# Design notes: a nanobody against a TusA family protein

The target was a sulfurtransferase TusA family protein from Ahniella, and the binder was a nanobody.

Target sequence: MPEDALLIDALGLRCPEPLLKLRSALREQPDRRHFVVLADDPLAHVDLGAFCARFGHDLQRDNSGTRYVITRAGS

Starting nanobody: QVQLQESGGGLVQAGGSLRLSCAASGNTSGIKNMGWYRQAPGKEREFVAAIFRGFGTFYADSVKGRFTISRDNAKNTVYLQMNSLKPEDTAVYYCASMNGEYWGQGTQVTVSS

Predicted complex (target, then binder):
């Protein structure tokens, strides 16, 4: 796991809330490259996946299925 | 170090098909997720399709149902099958690692009416 990742706790939240928290964090911290979203809504992977695909961010999911590691697209 | 090389572009009539390839070479073990982007003259680069290990595939609305992204991990190659091509699909097509760290140099696709 990246040591400098911002942790975003969205457990218990339904879509689109996990994505909205990620979008806010990306906007608020433009120099941060790594983010971790915790989300247990079974549809979170669809929202996060579509967003990351559209904007070029990398997205990986750990073995638990609730931990999403996002790497911001480079400039 | 990773190098990405697109191939398969060319000139095709509207309604036709092309298959683009993106071959990855070098130290590719850390690259799990790949995408296709395109840029037409005078326009911003736009997302076309992405394939994420463990999540599946994602498409821009303008290409859904016509384009299919796939991968062959043994060949370290990602494909974009483009069917029912329209003049609006004319662009330089780029493959990239997600996160934008590695980009190919692009392959031209031209769709004539």
């Amino acid at each position: 796991m990246p040591e400098d990742a911002l942790l975003i706790d969205a457990l218990g939240l339904r879509c689109p809330e996990p994505l909205l928290k990620l979008r806010s964090a990306l906007r608020e911290q433009p120099d941060r490259r790594h983010f971790v979203v915790l989300a247990d809504d079974p549809l979170a992977h669809v929202d996060l996946g579509a967003f990351c695909a559209r904007f070029g961010h990398d997205l990986q999911r750990d073995n638990s299925g609730t931990r999403y590691v996002i790497t911001r697209a480079g400039s | 170090q990773v190098q990405l090389q697109e191939s398969g572009g060319g000139l095709v009539q509207a309604g036709g098909s092309l298959r683009l390839s993106c071959a990855a070479s070098g130290n590719t073990s850390g690259i799990k997720n790949m995408g296709w982007y395109r840029q037409a003259p005078g326009k911003e680069r736009e997302f076309v399709a992405a394939i994420f290990r463990g999540f599946g595939t994602f498409y821009a609305d303008s290409v859904k149902g016509r384009f299919t992204i796939s991968r062959d991990n043994a060949k370290n190659t990602v494909y974009l099958q483009m069917n029912s091509l329209k003049p609006e699909d004319t662009a330089v097509y780029y493959c990239a690692s997600m996160n934008g760290e590695y980009w190919g140099q692009g392959t031209q696709v031209t769709v004539s009416s």

Every structure and outcome below was computed, not measured: complexes were predicted and then scored at the binding interface.

## Lys32Arg, Phe52Tyr and Gly100Ser

In the starting design, Lys32 in CDR1 just grazed the target's Gln60. Phe52 in CDR2 packed against Cys52, Ala53 and Leu59, and Gly100 in CDR3 made only slight contact with Gly56. The substitutions brought a different positive side chain, a hydroxyl on the ring and a small polar group.

This design scored above the start and was carried forward as the current lead. Arg32 now packed on Gln60. Tyr52 kept its predecessor's packing, added Asp58, and hydrogen-bonded to the backbone of Cys52, Ala53 and His57. Ser100 still touched only lightly, while Met98 lost its packing on Ala53. The tyrosine hydroxyl probably helped, but the three changes were not separated.

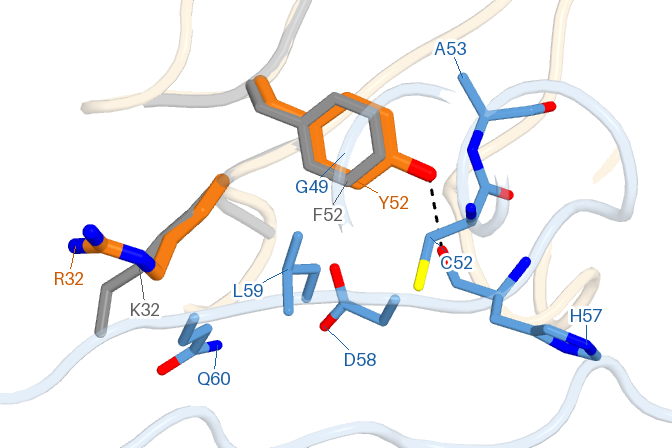
Close-up of Lys32Arg and Phe52Tyr near the target's Cys52, Ala53, Asp58 and Gln60, with the old side chains gray, the new ones orange and the target's residues blue. The close-ups each come from a single predicted structure, whose polar contacts are dashed; the text goes by what most predictions agree on, which may be fewer bonds.

## Asn33Met, Tyr52Lys and Asn99Ser

In CDR1, the side chain of Asn33 hydrogen-bonded to the target's Asp58 and to the backbone of Leu59. Tyr52 had the contacts just described. In CDR3, the backbone of Asn99 paired with the backbones of Gly56 and Gly74. The substitutions put a nonpolar chain at 33, a positive charge at 52 and a shorter polar group at 99.

The design scored far below the current lead, which stayed in place. The prediction did not settle on a reliable arrangement, so no new contacts could be read. Methionine's inability to replace asparagine's side-chain hydrogen bonds may have contributed.

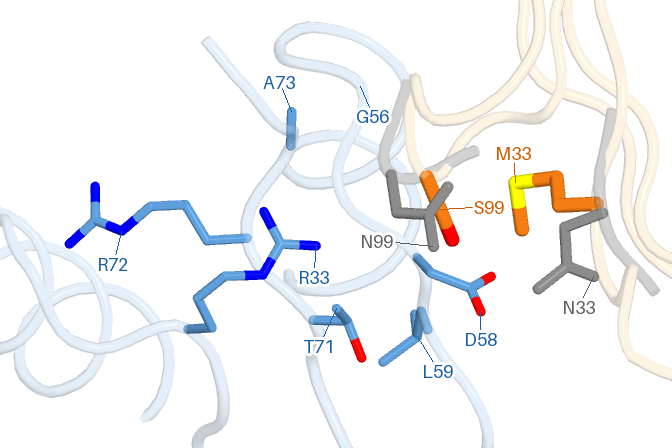
Close-up of Asn33Met and Asn99Ser near the target's Gly56, Asp58 and Leu59, with the variant laid onto the earlier design's pose.

## Asn33Met and Phe55Glu

Asn33Met came up again, this time beside a change at Phe55. That CDR2 ring packed against the target's His45, Leu59, Gln60, Arg61 and Tyr68. Glutamate could in principle attract Arg61, but it has no ring.

It was a far poorer predicted binder than the current lead, which was kept. The modelled complex was too uncertain to show where either side chain went. A likely cost was the exchange of a broad nonpolar surface for a charge.

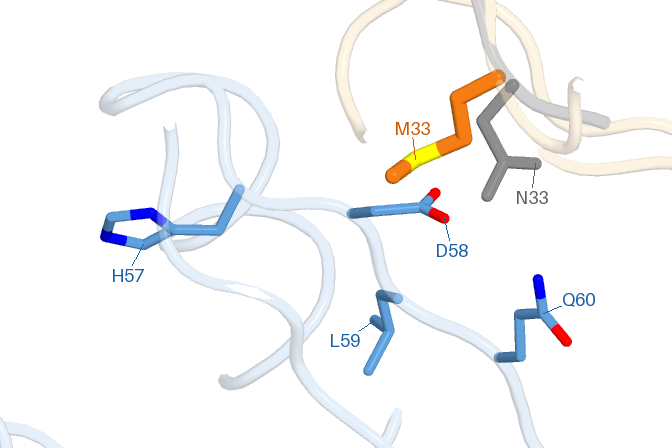
Close-up of Asn33Met near the target's Asp58, Leu59 and Gln60, with the variant laid onto the earlier design's pose.

## Tyr52Phe and Phe58Trp

Tyr52Phe removed the hydroxyl that hydrogen-bonded to the target's backbone. Phe58, also in CDR2, packed on Gly49, Ala50 and Ala53, a patch of very small residues, and Trp58 placed a bulkier ring there.

Predicted affinity was much lower, and the current lead did not change. No trustworthy contacts emerged for either new residue. The larger tryptophan may have crowded its surroundings, though the lost hydroxyl changed at the same time.

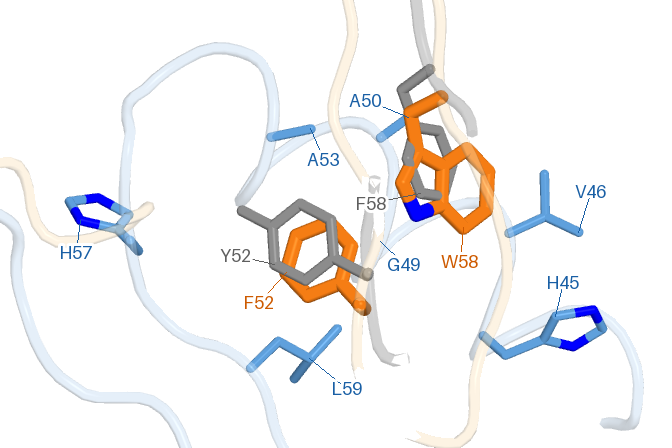
Close-up of Tyr52Phe and Phe58Trp near the target's Gly49, Ala50 and Ala53.

## Phe55Trp and Asn99Leu

Trp55 would keep an aromatic group against His45, Leu59, Gln60, Arg61 and Tyr68, but a larger one. Leu99 replaced a polar side chain at a position whose known contacts with Gly56 and Gly74 came from the binder's backbone.

The pair scored far below the current lead and was not carried forward. The binding pose was left unresolved. Tryptophan's extra size may have been a poor fit at 55, but the leucine could equally have been responsible.

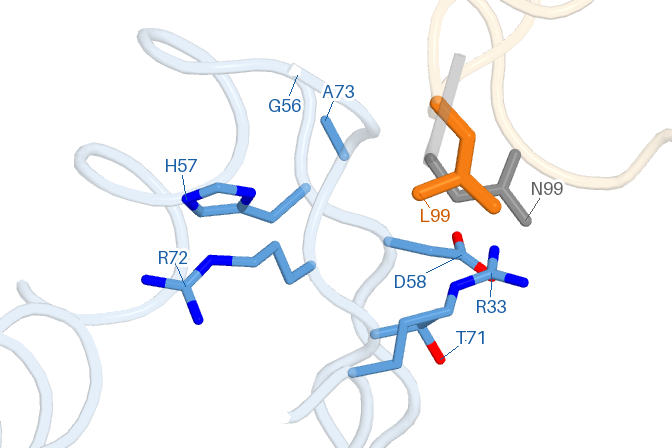
Close-up of Asn99Leu near the target's Gly56, Asp58, Thr71 and Arg72.

## Tyr52Ser and Asn99Thr

Ser52 kept a hydroxyl but gave up the ring that packed on Cys52, Ala53, Asp58 and Leu59. Thr99 exchanged asparagine's amide for a hydroxyl and a methyl group.

This was again a far poorer predicted binder, and the current lead remained. The prediction gave no dependable view of the new contacts. Serine offers little nonpolar surface, which may have weakened this part of CDR2.

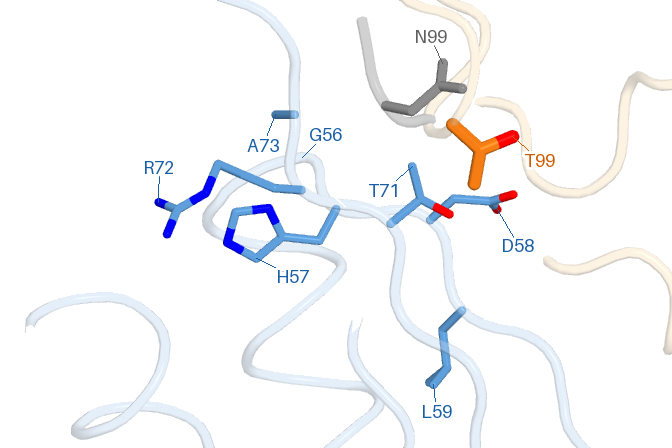
Close-up of Asn99Thr near the target's Gly56, Asp58, Thr71 and Arg72, with the variant laid onto the earlier design's pose.

## Asn33Ser, Tyr52Leu and Asn99Asp

Ser33 was a smaller polar replacement for the asparagine that bonded to Asp58 and the Leu59 backbone. Leu52 was nonpolar, without tyrosine's ring or hydroxyl. Asp99 brought a negative charge to the CDR3 position paired with Gly56 and Gly74.

Predicted affinity fell far below that of the current lead, which was retained. The computed complex was not firm enough to interpret. Serine's shorter side chain may have been unable to replace both of asparagine's hydrogen bonds.

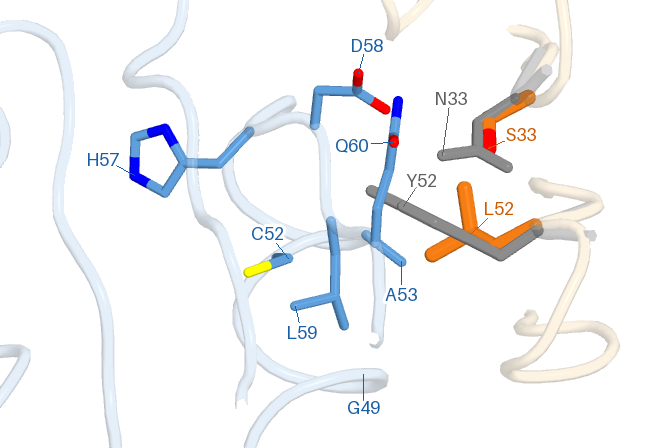
Close-up of Asn33Ser and Tyr52Leu near the target's Gly49, Ala53, Asp58 and Leu59, with the variant laid onto the earlier design's pose.

## Tyr52Phe, Phe55Gly and Met98Asn

Tyr52Phe returned with two new partners. Gly55 removed the whole side chain that packed on His45, Leu59, Gln60, Arg61 and Tyr68. Met98 in CDR3 packed on Gly56 and Asp58, and Asn98 made that position polar.

The design scored far below the current lead and was dropped. Its predicted placement on the target was unreliable. Glycine has no side chain to fill phenylalanine's place, a plausible part of the loss.

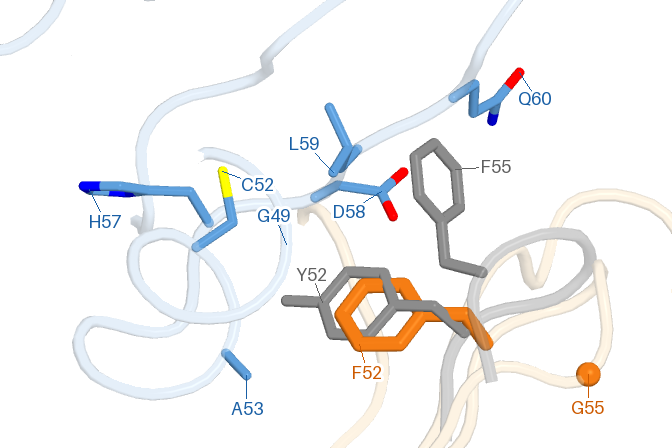
Close-up of Tyr52Phe and Phe55Gly near the target's Ala53, His57, Leu59 and Gln60, with the variant laid onto the earlier design's pose.

## Arg32Gln, Asn33Lys and Met98Ser

Gln32 removed the positive charge from the side chain that packed on Gln60. Lys33 placed one near Asp58, where opposite charges might attract. Ser98 replaced methionine with a small polar group.

Even so, this was a far poorer predicted binder, and the current lead stood. No stable set of contacts could be assigned. Losing methionine's nonpolar surface may have mattered, but the design did not isolate it.

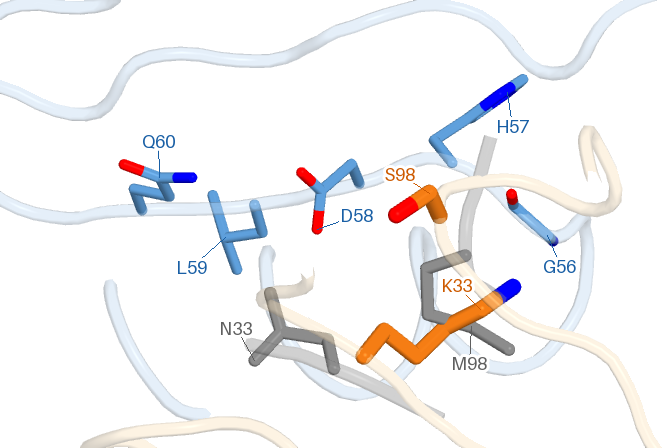
Close-up of Asn33Lys and Met98Ser near the target's Gly56, Asp58 and Leu59, with the variant laid onto the earlier design's pose.

## Tyr52Leu and Asn99Thr

Both substitutions had appeared before, but never together. Leu52 gave up tyrosine's hydrogen bonds and ring, and Thr99 altered the residue whose backbone paired with Gly56 and Gly74.

The pair scored far above the current lead and replaced it. Leu52 packed on Gly49, while Thr99 only brushed Asp58. Elsewhere, the binder's Tyr37 hydrogen-bonded to the backbone of Ala53, Met98 reached His57, and Glu101 formed a salt bridge with Arg33. The direct contacts of the two new residues do not explain so large a gain; the changes elsewhere may have contributed.

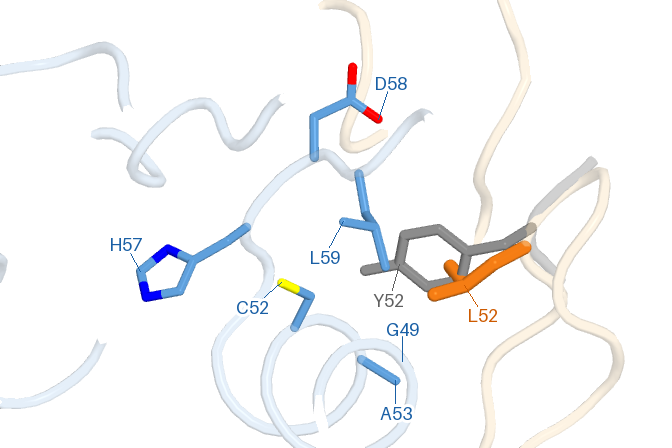
Close-up of Tyr52Leu near the target's Gly49, Ala53, His57 and Leu59.

## Arg32Leu, Leu52Met and Phe55Asn

Leu32 replaced the charged side chain on Gln60 with a nonpolar one. Met52 was a more flexible nonpolar replacement for the leucine on Gly49. Asn55 put a small polar group where the phenylalanine ring had packed.

Predicted affinity was far lower, so the current lead was unchanged. The modelled interface was too uncertain to read. The loss of the ring at 55 is one reasonable suspect among three changes.

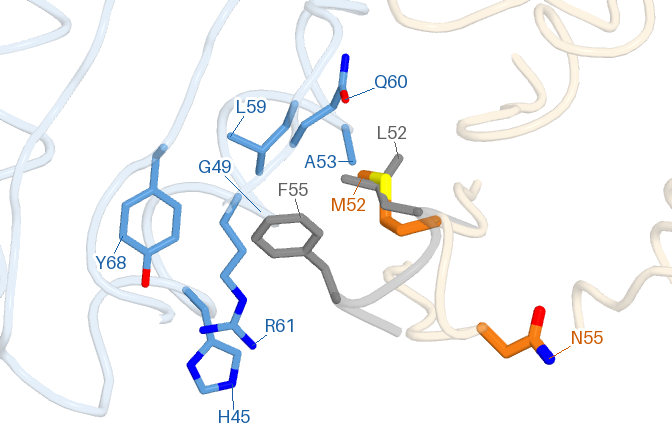
Close-up of Leu52Met and Phe55Asn near the target's Gly49, Leu59, Arg61 and Tyr68, with the variant laid onto the earlier design's pose.

## Met98Leu and Glu101Arg

Met98 packed on Gly56, His57 and Asp58, and leucine kept that position nonpolar. Glu101 held the salt bridge with the target's Arg33, so Arg101 reversed the charge there.

The design scored above the current lead and took its place. Leu98 touched the same three residues as methionine had. Arg101 packed on Arg33 despite their like charges, and Thr99 now packed on Asp58. Like charges normally repel, so the contacts do not readily account for the improvement, and the two substitutions were not tested apart.

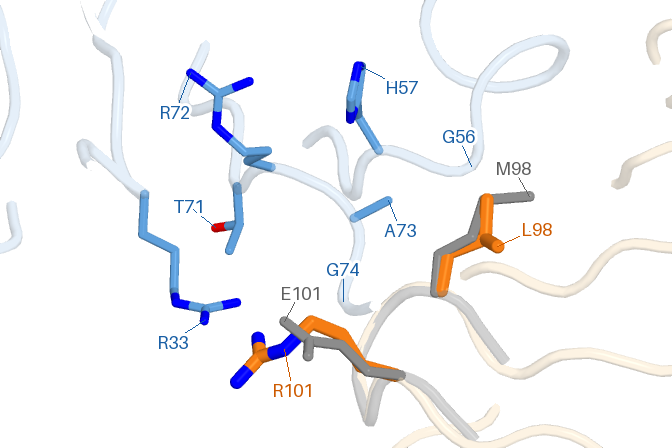
Close-up of Met98Leu and Glu101Arg near the target's Arg33, Gly56, His57 and Arg72.

## Leu98Thr, Thr99Asn and Arg101Thr

Leu98 packed on Gly56, His57 and Asp58; Thr99 packed on and hydrogen-bonded to Asp58; Arg101 packed on Arg33. The substitutions made 98 polar, restored the starting asparagine at 99 and shortened 101.

This was a far poorer predicted binder, and the current lead held. Here the contacts could be read. Thr98 and Thr101 had no lasting contact with the target. Asn99 packed on Asp58 and Thr71, and its backbone paired with that of Gly74. Ser100 gained a backbone pairing with Gly56 and Leu52 packed on Ala53, but Asn33 lost its bond to the Leu59 backbone. The lost nonpolar packing at 98 may have outweighed the gains.

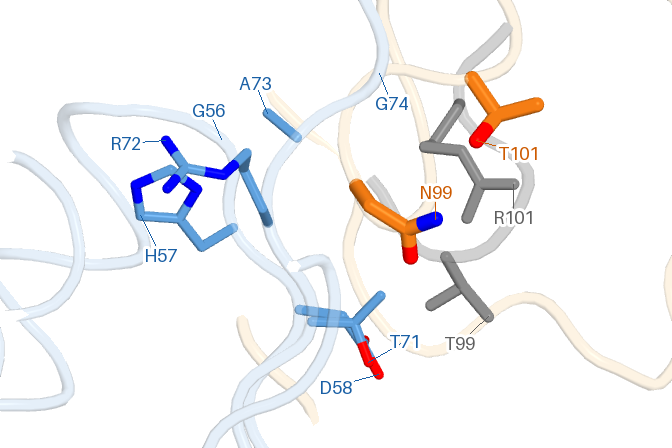
Close-up of Thr99Asn and Arg101Thr near the target's Asp58, Thr71, Arg72 and Gly74, with the old binder laid onto the new pose.

## Arg32Leu, Asn33Asp and Phe55Met

Arg32Leu returned, again removing the charge beside Gln60. Asp33 was close in size to asparagine but negatively charged, next to the target's Asp58. Met55 was nonpolar but not aromatic.

The design scored far below the current lead and was set aside. Its pose remained unsettled. Repulsion between Asp33 and Asp58 is a plausible contributor.

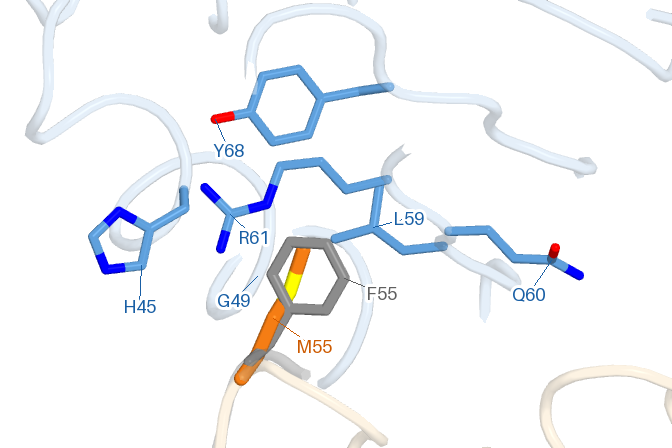
Close-up of Phe55Met near the target's His45, Leu59, Arg61 and Tyr68, with the variant laid onto the earlier design's pose.

## Phe55Ile and Phe58His

Two CDR2 rings changed together. Ile55 was nonpolar but lacked a ring; His58 kept a ring, but a smaller and more polar one, beside Gly49, Ala50 and Ala53.

Predicted affinity was far lower, and the current lead remained. Neither new residue could be placed with assurance. Reduced nonpolar aromatic surface may explain part of the drop, without showing which position mattered more.

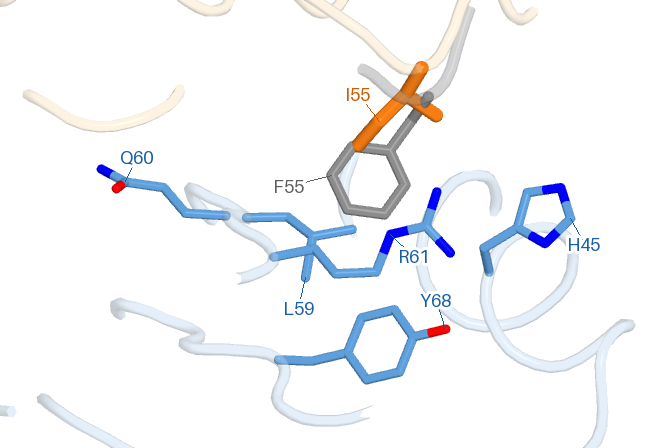
Close-up of Phe55Ile near the target's His45, Leu59, Arg61 and Tyr68, with the variant laid onto the earlier design's pose.

## Asn33Val and Phe55Trp

Val33 was nonpolar, in place of the asparagine that bonded to Asp58 and the Leu59 backbone. Trp55 returned with this new partner.

It was a far poorer predicted binder than the current lead, which was kept. The complex was not predicted clearly enough to reveal new contacts. Valine's side chain cannot form the hydrogen bonds asparagine made, a likely handicap, though Trp55 may have added its own.

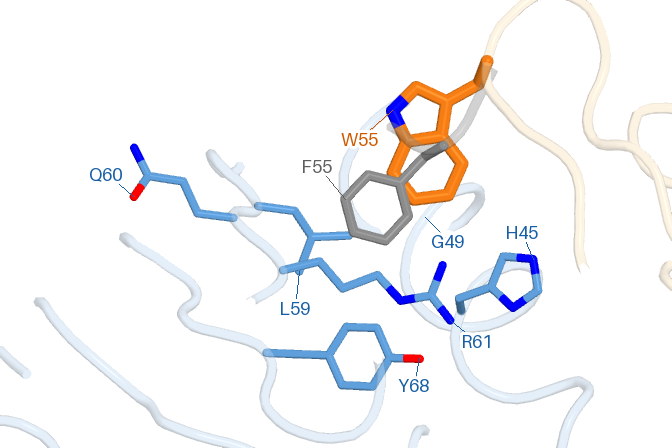
Close-up of Phe55Trp near the target's His45, Leu59, Arg61 and Tyr68.

## Leu98Asn and Thr99Asn

Asn98 replaced the nonpolar residue on Gly56, His57 and Asp58. Asn99 replaced the threonine that packed on and hydrogen-bonded to Asp58.

The pair scored far below the current lead, which stayed in place. Asn98 held no consistent contact. Asn99 packed on His57 and Asp58, its side chain bonded to the backbone of Arg72, and its backbone paired with Gly74. Ser100 paired with Gly56, and Leu52 reached Ala53 and Leu59. Against that, Asn33 lost its Leu59 bond and Arg101 its packing on Arg33. Polar asparagine was probably a weak substitute for leucine's nonpolar surface at 98.

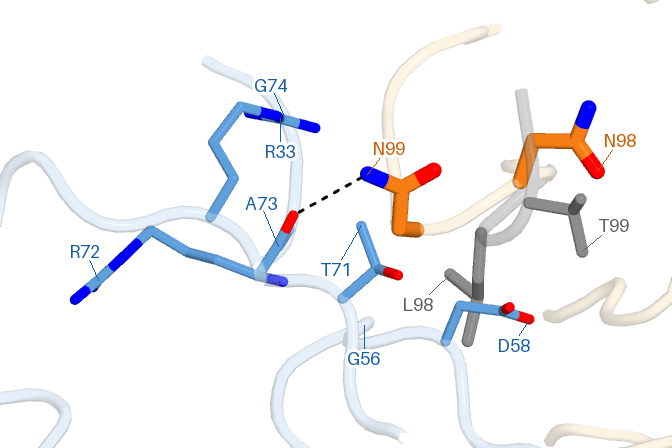
Close-up of Leu98Asn and Thr99Asn near the target's Gly56, Asp58, Arg72 and Gly74, with the old binder laid onto the new pose.

## Arg32Ser, Asn33Tyr and Thr99Asp

Ser32 removed most of the side chain on Gln60. Tyr33 could still hydrogen-bond but was much larger than asparagine. Asp99 put a negative charge where threonine had met Asp58.

Predicted affinity was far below that of the current lead. No dependable contacts were recovered. Like charges at Asp99 and Asp58 may have worked against binding, alongside the bulk at 33.

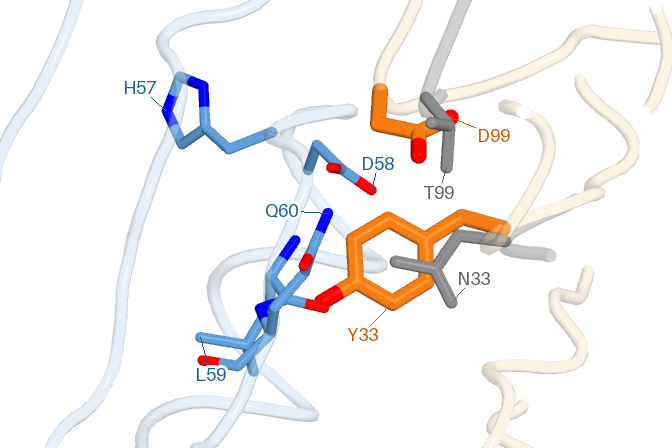
Close-up of Asn33Tyr and Thr99Asp near the target's His57, Asp58 and Leu59, with the variant laid onto the earlier design's pose.

## The overall best design

The best design was the one formed by Met98Leu and Glu101Arg on top of the earlier gains. It scored far above the start, with a confidently predicted interface.

Best nanobody: QVQLQESGGGLVQAGGSLRLSCAASGNTSGIRNMGWYRQAPGKEREFVAAILRGFGTFYADSVKGRFTISRDNAKNTVYLQMNSLKPEDTAVYYCASLTSRYWGQGTQVTVSS

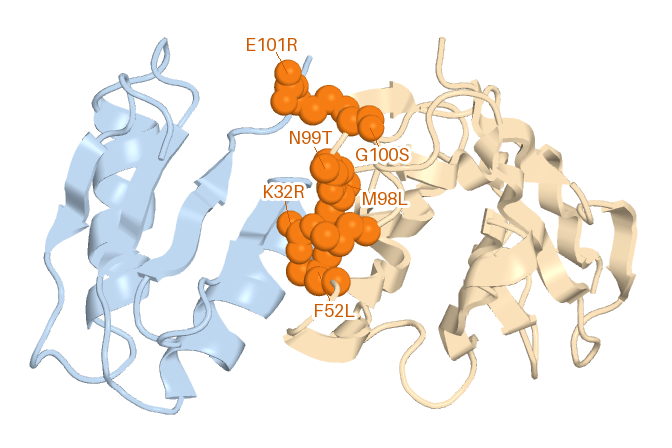
The whole complex, with the target pale blue, the binder pale orange and the side chains that differ from the start shown as orange spheres.

## What this target wants from a binder

The predictions favor keeping Phe55 against His45, Leu59, Gln60, Arg61 and Tyr68. Smaller, polar, charged, non-aromatic and larger aromatic replacements all came with large losses, though always beside other changes. They likewise favor Asn33, whose side chain bonds to Asp58 and the Leu59 backbone; no substitute succeeded there. Phe58 suits the small residues Gly49, Ala50 and Ala53, with thinner evidence against tryptophan and histidine.

At 98, a nonpolar side chain is favored: methionine and leucine appeared in leads, while asparagine, serine and threonine appeared only in poorer designs. Arginine is the favored choice at 32, beside Gln60.

Positions 52 and 99 depend on their partners. Leu52 and Thr99 each featured in poor designs, yet together they gave a large predicted gain. Arg101 belongs to the best design, but its closeness to Arg33 leaves its benefit unexplained. The cautions are to avoid trading away Phe55 or Asn33, making 98 polar, or placing a negative charge near Asp58, and to test paired changes singly before crediting either.